Tuning a minibinder against an HMA domain

The target is an HMA (heavy-metal-associated) domain-containing protein from Pseudomonadota, and the sequence shown may be only one domain of it.

Target sequence: MSKFLATGAVMAFLFAAVPAHAETTTATLTVDKMSCVTCPLTVRKAMERVAGVIKVDVDYDSKTATVTFDDEQTSIDEIANASTEIGYPATPK

The site centers on the target helix spanning Thr38 to Arg49, which offers a hydrophobic Leu41, small side chains at Thr42 and Ala46, and positive charges at Arg44, Lys45 and Arg49. Helical Glu85 and Ile86 and the loop residues Cys36, Val37 and Tyr88 also contribute. The binder has 86 residues and faces this surface with helices 1 and 3.

Starting binder: PSVREIFEEMQRILEFALKVLDDDGGHHHHNHHKKKEAVLKILEKALQPLQKVLQEEKLDEGDRKLLKILYDLFKEILEKVKKKLS

All structures and binding effects described here are computed, and none has been measured. Every swap is in the binder, and each mutant is compared with the parent sequence, meaning the best design up to that point.

1. The double mutant Q11I/L18F is predicted to be deleterious. In the parent sequence, Gln11 on helix 1 hydrogen bonds to the target's Thr42 and Tyr88, while Leu18 only grazes Thr38 and Leu41. Isoleucine cannot make those bonds, and phenylalanine adds bulk. The mutant has no reliable bound model, and either swap could be responsible.

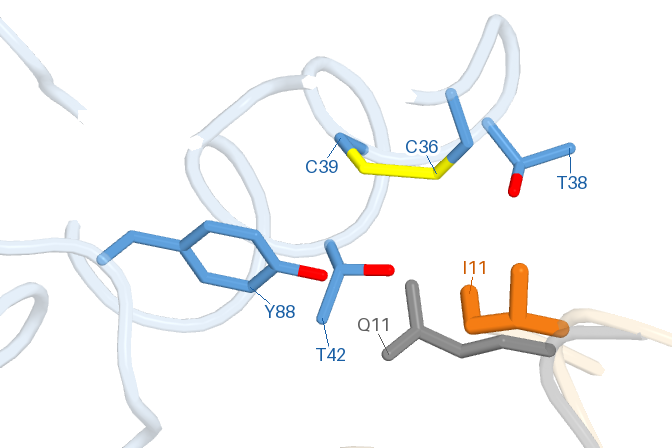
Q11I overlaid on the parent pose near target Cys36, Thr42 and Tyr88, with the old side chain gray, the new one orange and target residues blue. Each close-up shows one of several predicted models, with close polar atoms joined by dashes; the text follows the consensus of the predictions, so the two can differ.

2. Pairing L18F with E76S is expected to reduce affinity. The binder's Glu76, on helix 3, forms salt bridges with the target's Arg44 and Lys45, which a short, uncharged serine cannot replace. That loss could explain why the binding mode becomes uncertain, although Phe18 may contribute.

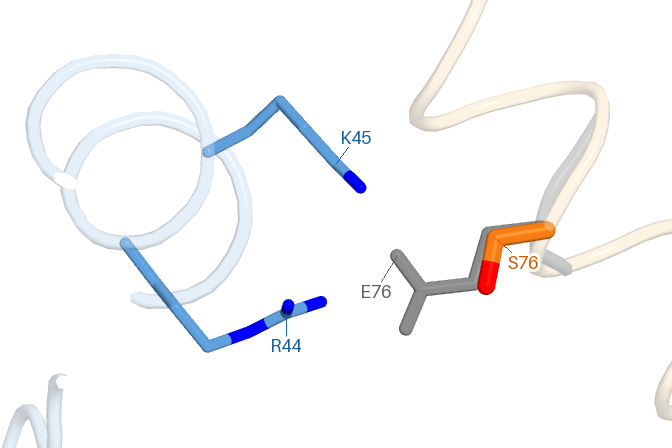
E76S overlaid on the parent pose, with target Arg44 and Lys45.

3. With F7R and Q11I together, predicted affinity decreases. Phe7 on helix 1 rests against the target's Thr42, so this mutant changes an aromatic contact while also removing the Gln11 amide. It cannot be placed dependably on the target, and the two effects cannot be separated here.

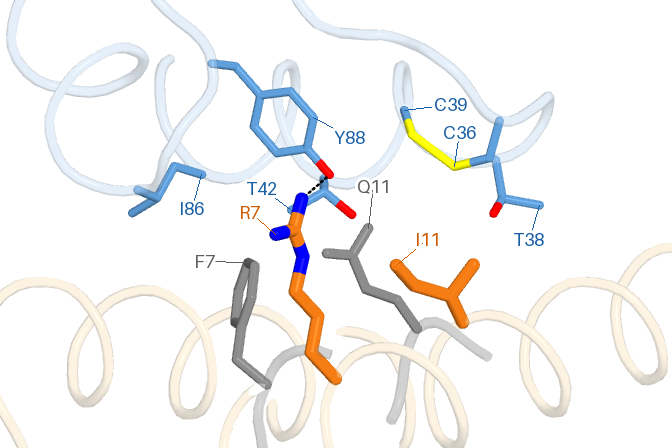
Q11I and F7R near target Thr42, Ile86 and Tyr88.

4. The single swap E76D ranks lower. Aspartate keeps the negative charge but is one methylene shorter than glutamate, and no well-defined complex emerges. Charge alone therefore seems insufficient: the carboxylate probably needs the longer side chain to reach the target's Arg44 and Lys45.

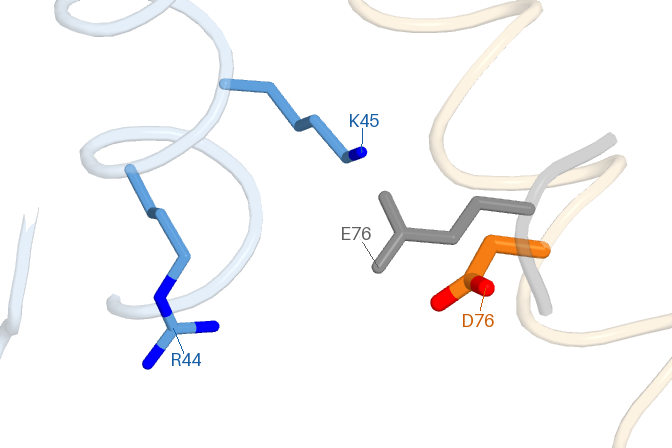
E76D beside target Arg44 and Lys45.

5. K65Y is predicted to be neutral. Lys65 on helix 3 has no lasting contact with the target, whereas tyrosine lies against the target's Ile86. The binder's Lys68, however, now sits close to the target's Arg49, and repulsion between them may offset the added packing. The parent sequence is retained.

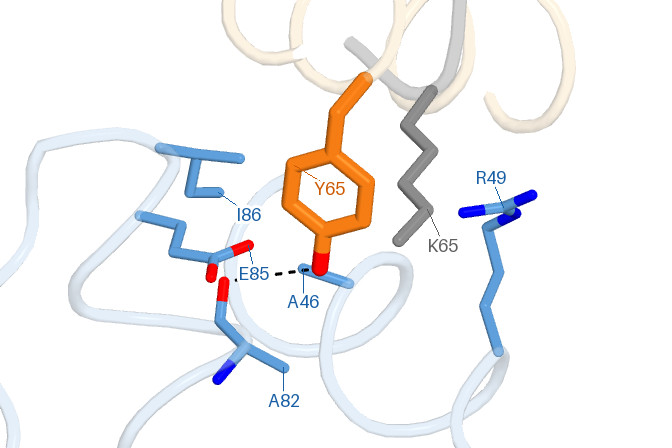
K65Y near target Arg49, Glu85 and Ile86.

6. Combining L14F and L73H is predicted to diminish binding. Leu14 on helix 1 contacts the target's Thr38 and Leu41, and Leu73 on helix 3 also meets Leu41. A larger ring at one position or a more polar ring at the other may spoil this shared patch, and the mutant's placement is unresolved.

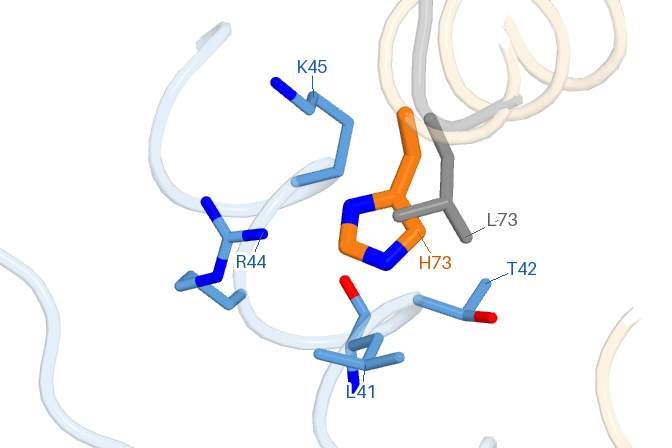
L73H overlaid on the parent pose, with target Leu41, Thr42, Arg44 and Lys45.

7. For L66E, predicted affinity decreases. Leu66 on helix 3 makes a hydrophobic contact with the target's Ile86, and with glutamate there, no trustworthy complex is obtained. A carboxylate is costly to bury against a nonpolar side chain, and the target's neighboring Glu85 may also repel it.

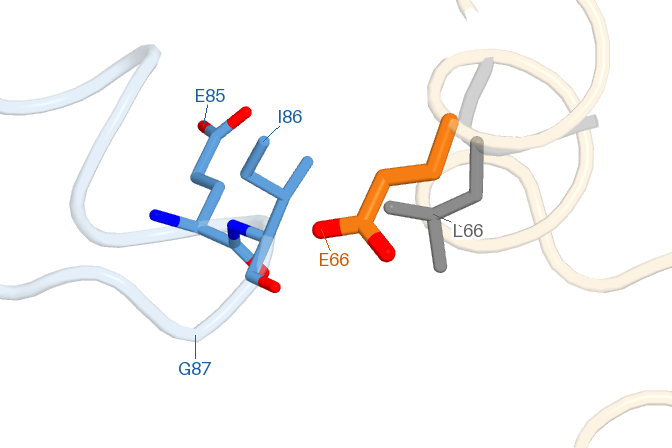
L66E overlaid on the parent pose, with target Glu85, Ile86 and Gly87.

8. Q11L is expected to reduce affinity. Leucine is close to glutamine in size but cannot hydrogen bond to the target's Thr42 or Tyr88, and the bound arrangement becomes doubtful. Because this swap stands alone, it shows that position 11 is sensitive in its own right, probably favoring a polar group.

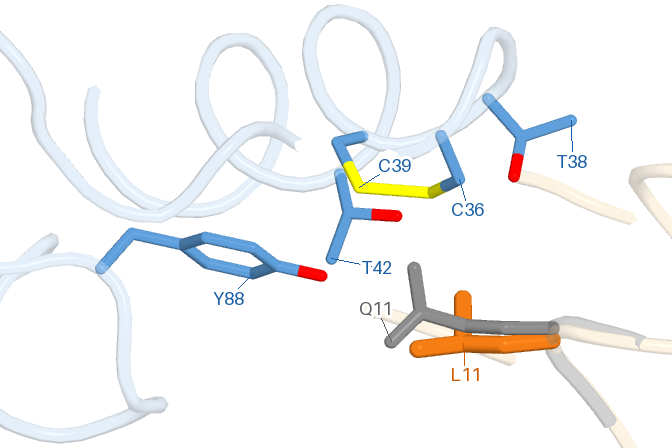
Q11L overlaid on the parent pose, with target Cys36, Thr42 and Tyr88.

9. The K65R/L73A mutant ranks lower. Arginine preserves the charge at a position with no persistent target contact, while alanine removes most of the side chain that meets the target's Leu41. The mutant finds no convincing fit. L73A is the likelier cause, though it is not tested alone.

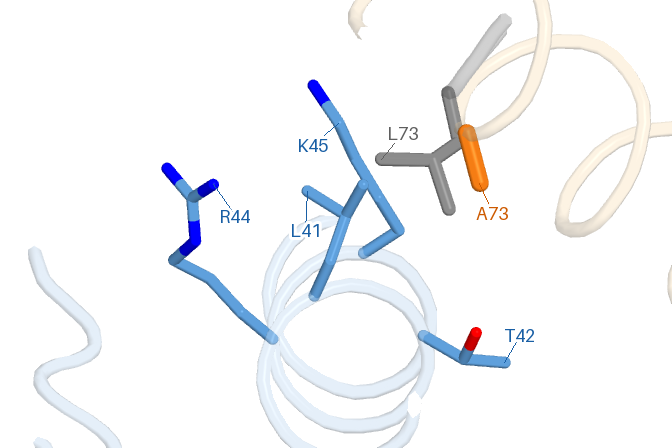
L73A near target Leu41, Thr42, Arg44 and Lys45.

10. E15W leaves predicted affinity essentially unchanged. Glu15 on helix 1 lies against the target's Val37 and Thr38, whereas tryptophan touches only Thr38. The large ring is accommodated but gains no new partner, and the starting design remains the parent sequence.

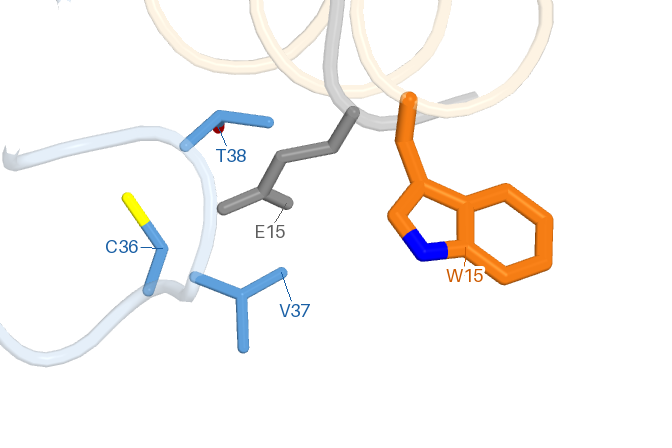
E15W beside target Cys36, Val37 and Thr38.

11. I69V is expected to enhance affinity greatly. Ile69 on helix 3 contacts the target's Lys45, Ala46 and Arg49. Valine, one carbon smaller, keeps all three and adds Thr42 and Ile86, while the binder's Lys65 now meets the target's Glu85. A smaller side chain that reaches more partners suggests that isoleucine holds the helix slightly too far out, and that valine lets it settle. This mutant becomes the parent sequence.

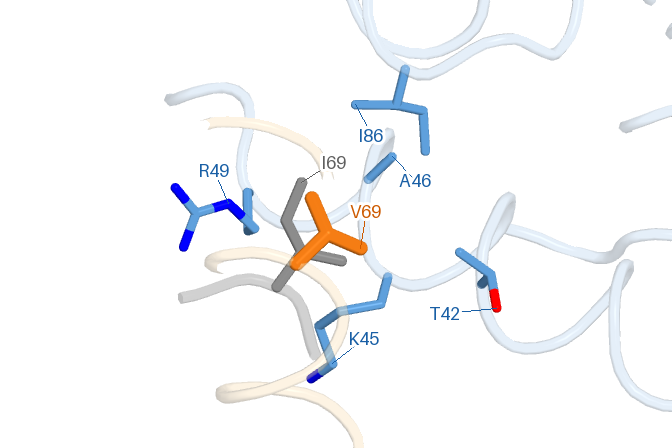
I69V among target Thr42, Lys45, Ala46, Arg49 and Ile86.

12. E15D is predicted to be neutral. In the new parent sequence, Glu15 rests on the target's Val37, whereas the shorter aspartate merely brushes Thr38. The binder's Leu18 gains contact with the target's Leu41, perhaps in compensation. The swap is not carried forward.

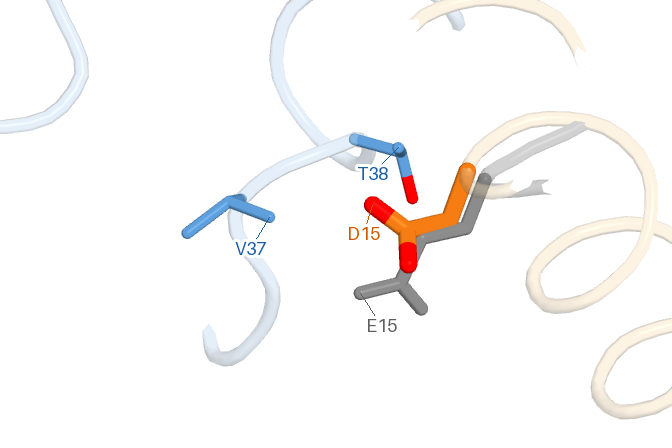
E15D beside target Val37 and Thr38.

13. With L14M and K65H, predicted affinity decreases sharply. Leu14 sits against the target's Thr38, and Lys65 now forms a salt bridge with the target's Glu85. Methionine is more flexible than leucine, and histidine is shorter than lysine and mostly uncharged. Either change might account for the lack of a credible bound model.

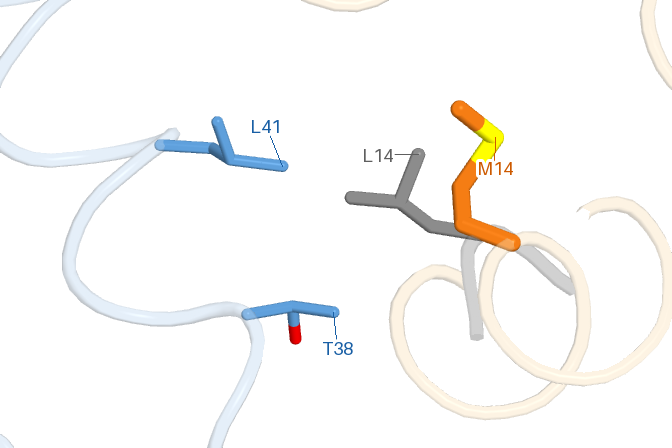
L14M overlaid on the parent pose, with target Thr38 and Leu41.

14. E15L ranks far lower. Leucine might seem a natural replacement for a glutamate lying against the target's hydrophobic Val37, yet the mutant has no clear binding mode. Since tryptophan and aspartate are both tolerated here, neither lost charge nor size offers a simple reason, and the contacts leave the result unexplained.

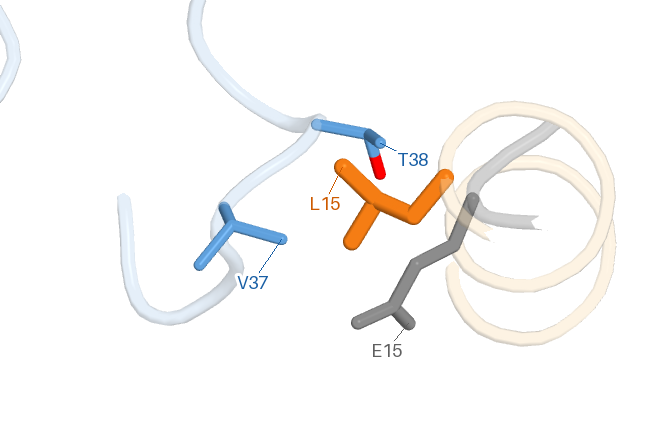
E15L overlaid on the parent pose, with target Val37 and Thr38.

15. L14A is predicted to be strongly deleterious. Leucine reaches the target's Thr38, but alanine makes no sustained contact with the target. This single swap suggests that Leu14 provides important packing for helix 1. Trimming a side chain, helpful at position 69, here seems only to leave a gap.

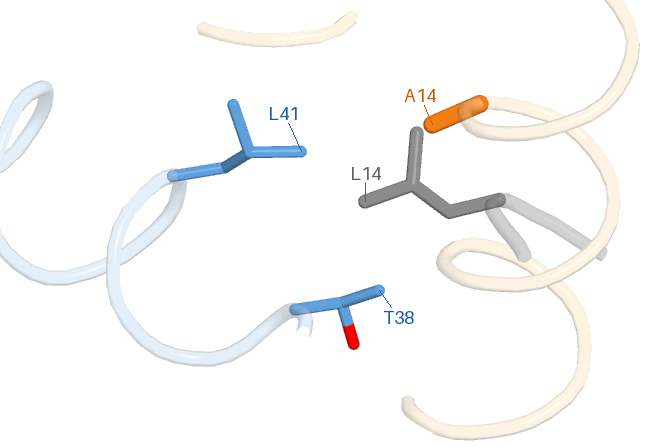
L14A near target Thr38 and Leu41.

16. Together, L66Y and D72P are expected to reduce affinity severely. Leu66 covers the target's Ile86, while Asp72 lies against the target's Lys45 and forms a salt bridge with Arg49. Tyrosine may crowd the first contact, and proline both removes the charge and tends to break helices. The complex is no longer well defined, and neither swap can be singled out.

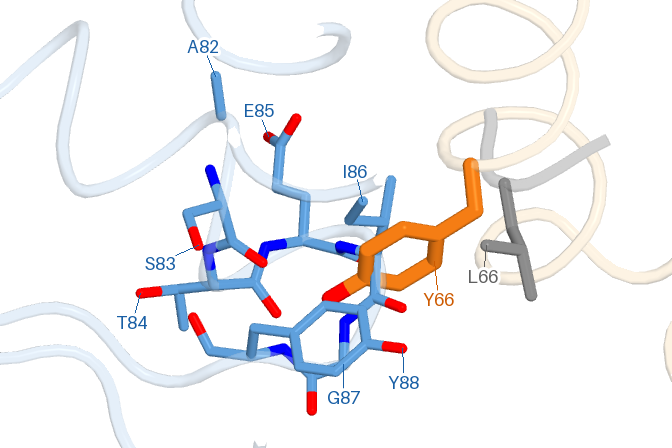
L66Y overlaid on the parent pose, with target Glu85, Ile86 and Tyr88.

17. The double mutant K68E/F74T is predicted to boost binding. Lys68 on helix 3 makes only glancing contact with the target's Arg49, a like charge, whereas glutamate forms a salt bridge with it. Position 74 has no regular target contact as either phenylalanine or threonine, and the binder's Leu18 gains packing against the target's Leu41. The charge reversal is a plausible explanation, but neither swap is tested alone. Both enter the parent sequence.

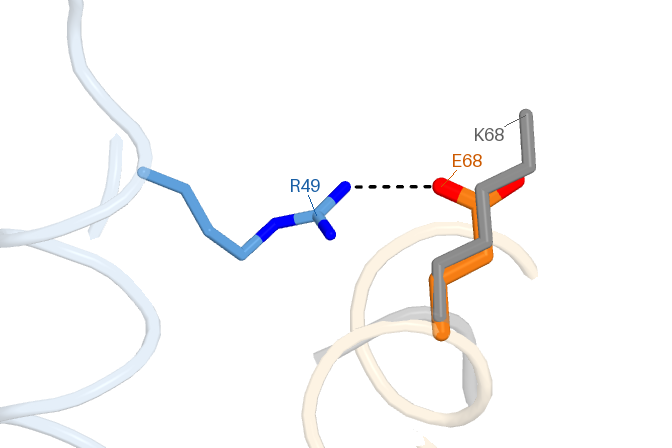
K68E beside target Arg49.

18. Q11M combined with E76Y ranks much lower. Gln11 now nestles against the target's Cys36, and Glu76 still bridges to Arg44 and Lys45, despite lying near the target's like-charged Glu48. The swaps remove both the amide and the carboxylate, and no dependable placement remains. This agrees with the earlier losses at both positions without showing which matters more.

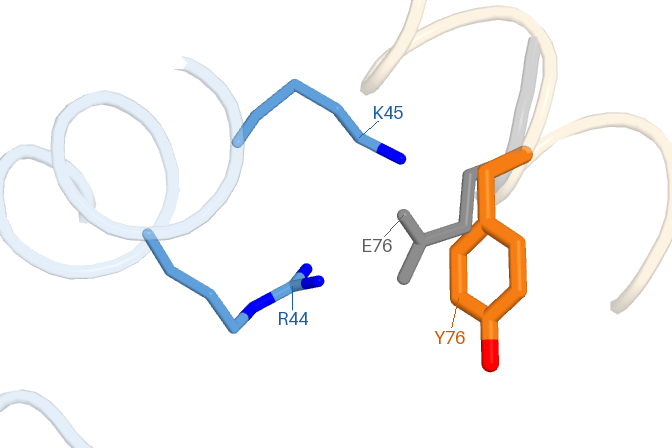
E76Y overlaid on the parent pose, with target Arg44 and Lys45.

19. F7R on its own is predicted to be beneficial. In this parent sequence, Phe7 only skims the target's Tyr88, and arginine has no stable target contact, so the contacts do not explain the gain. The swap is kept. Its earlier pairing with Q11I may have ranked lower because of Gln11's loss, although the parent sequence also differs between the two cases.

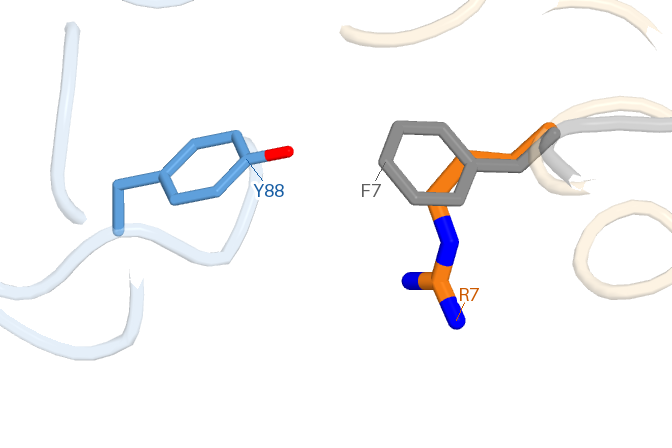
F7R near target Tyr88.

The best design carries F7R, K68E, I69V and F74T. It ranks far higher than the starting binder, and its interface is predicted with confidence.

Final binder: PSVREIREEMQRILEFALKVLDDDGGHHHHNHHKKKEAVLKILEKALQPLQKVLQEEKLDEGDRKLLEVLYDLTKEILEKVKKKLS

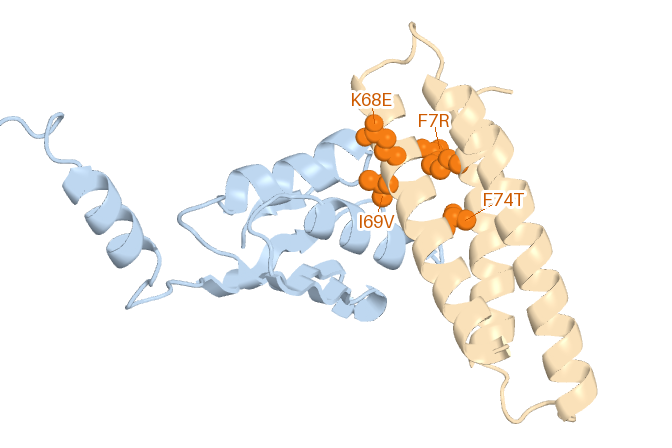
The whole final complex, with the target pale blue, the binder pale orange and side chains that differ from the start as orange spheres.

The predictions favor a binder whose helix 3 fits closely against the target. Position 69 is best served by a compact hydrophobic side chain, with valine contacting the target's Thr42, Lys45, Ala46, Arg49 and Ile86. Leucines at 66 and 73 flank it, the first on Ile86 and the second on Leu41 and Lys45. Around this core, acidic side chains complement the target's positive charges: Glu68 and Asp72 pair with Arg49, and Glu76 pairs with Arg44 and Lys45. Of the three, only position 76 is tested alone, and it appears to need the full length of glutamate.

On helix 1, the predictions favor Gln11 against the target's Cys36 and Leu14 against Thr38, with Leu18 retained on Leu41. Position 15, beside Val37, accepts glutamate, aspartate or tryptophan, and position 7 ranks higher with arginine than with phenylalanine in the improved design. The changes to avoid are a nonpolar residue at 11, alanine at 14, leucine at 15, a negative charge at 66 and a shorter acid at 76. Replacing Leu73 or putting proline in helix 3 also looks unfavorable, although that evidence comes only from double mutants.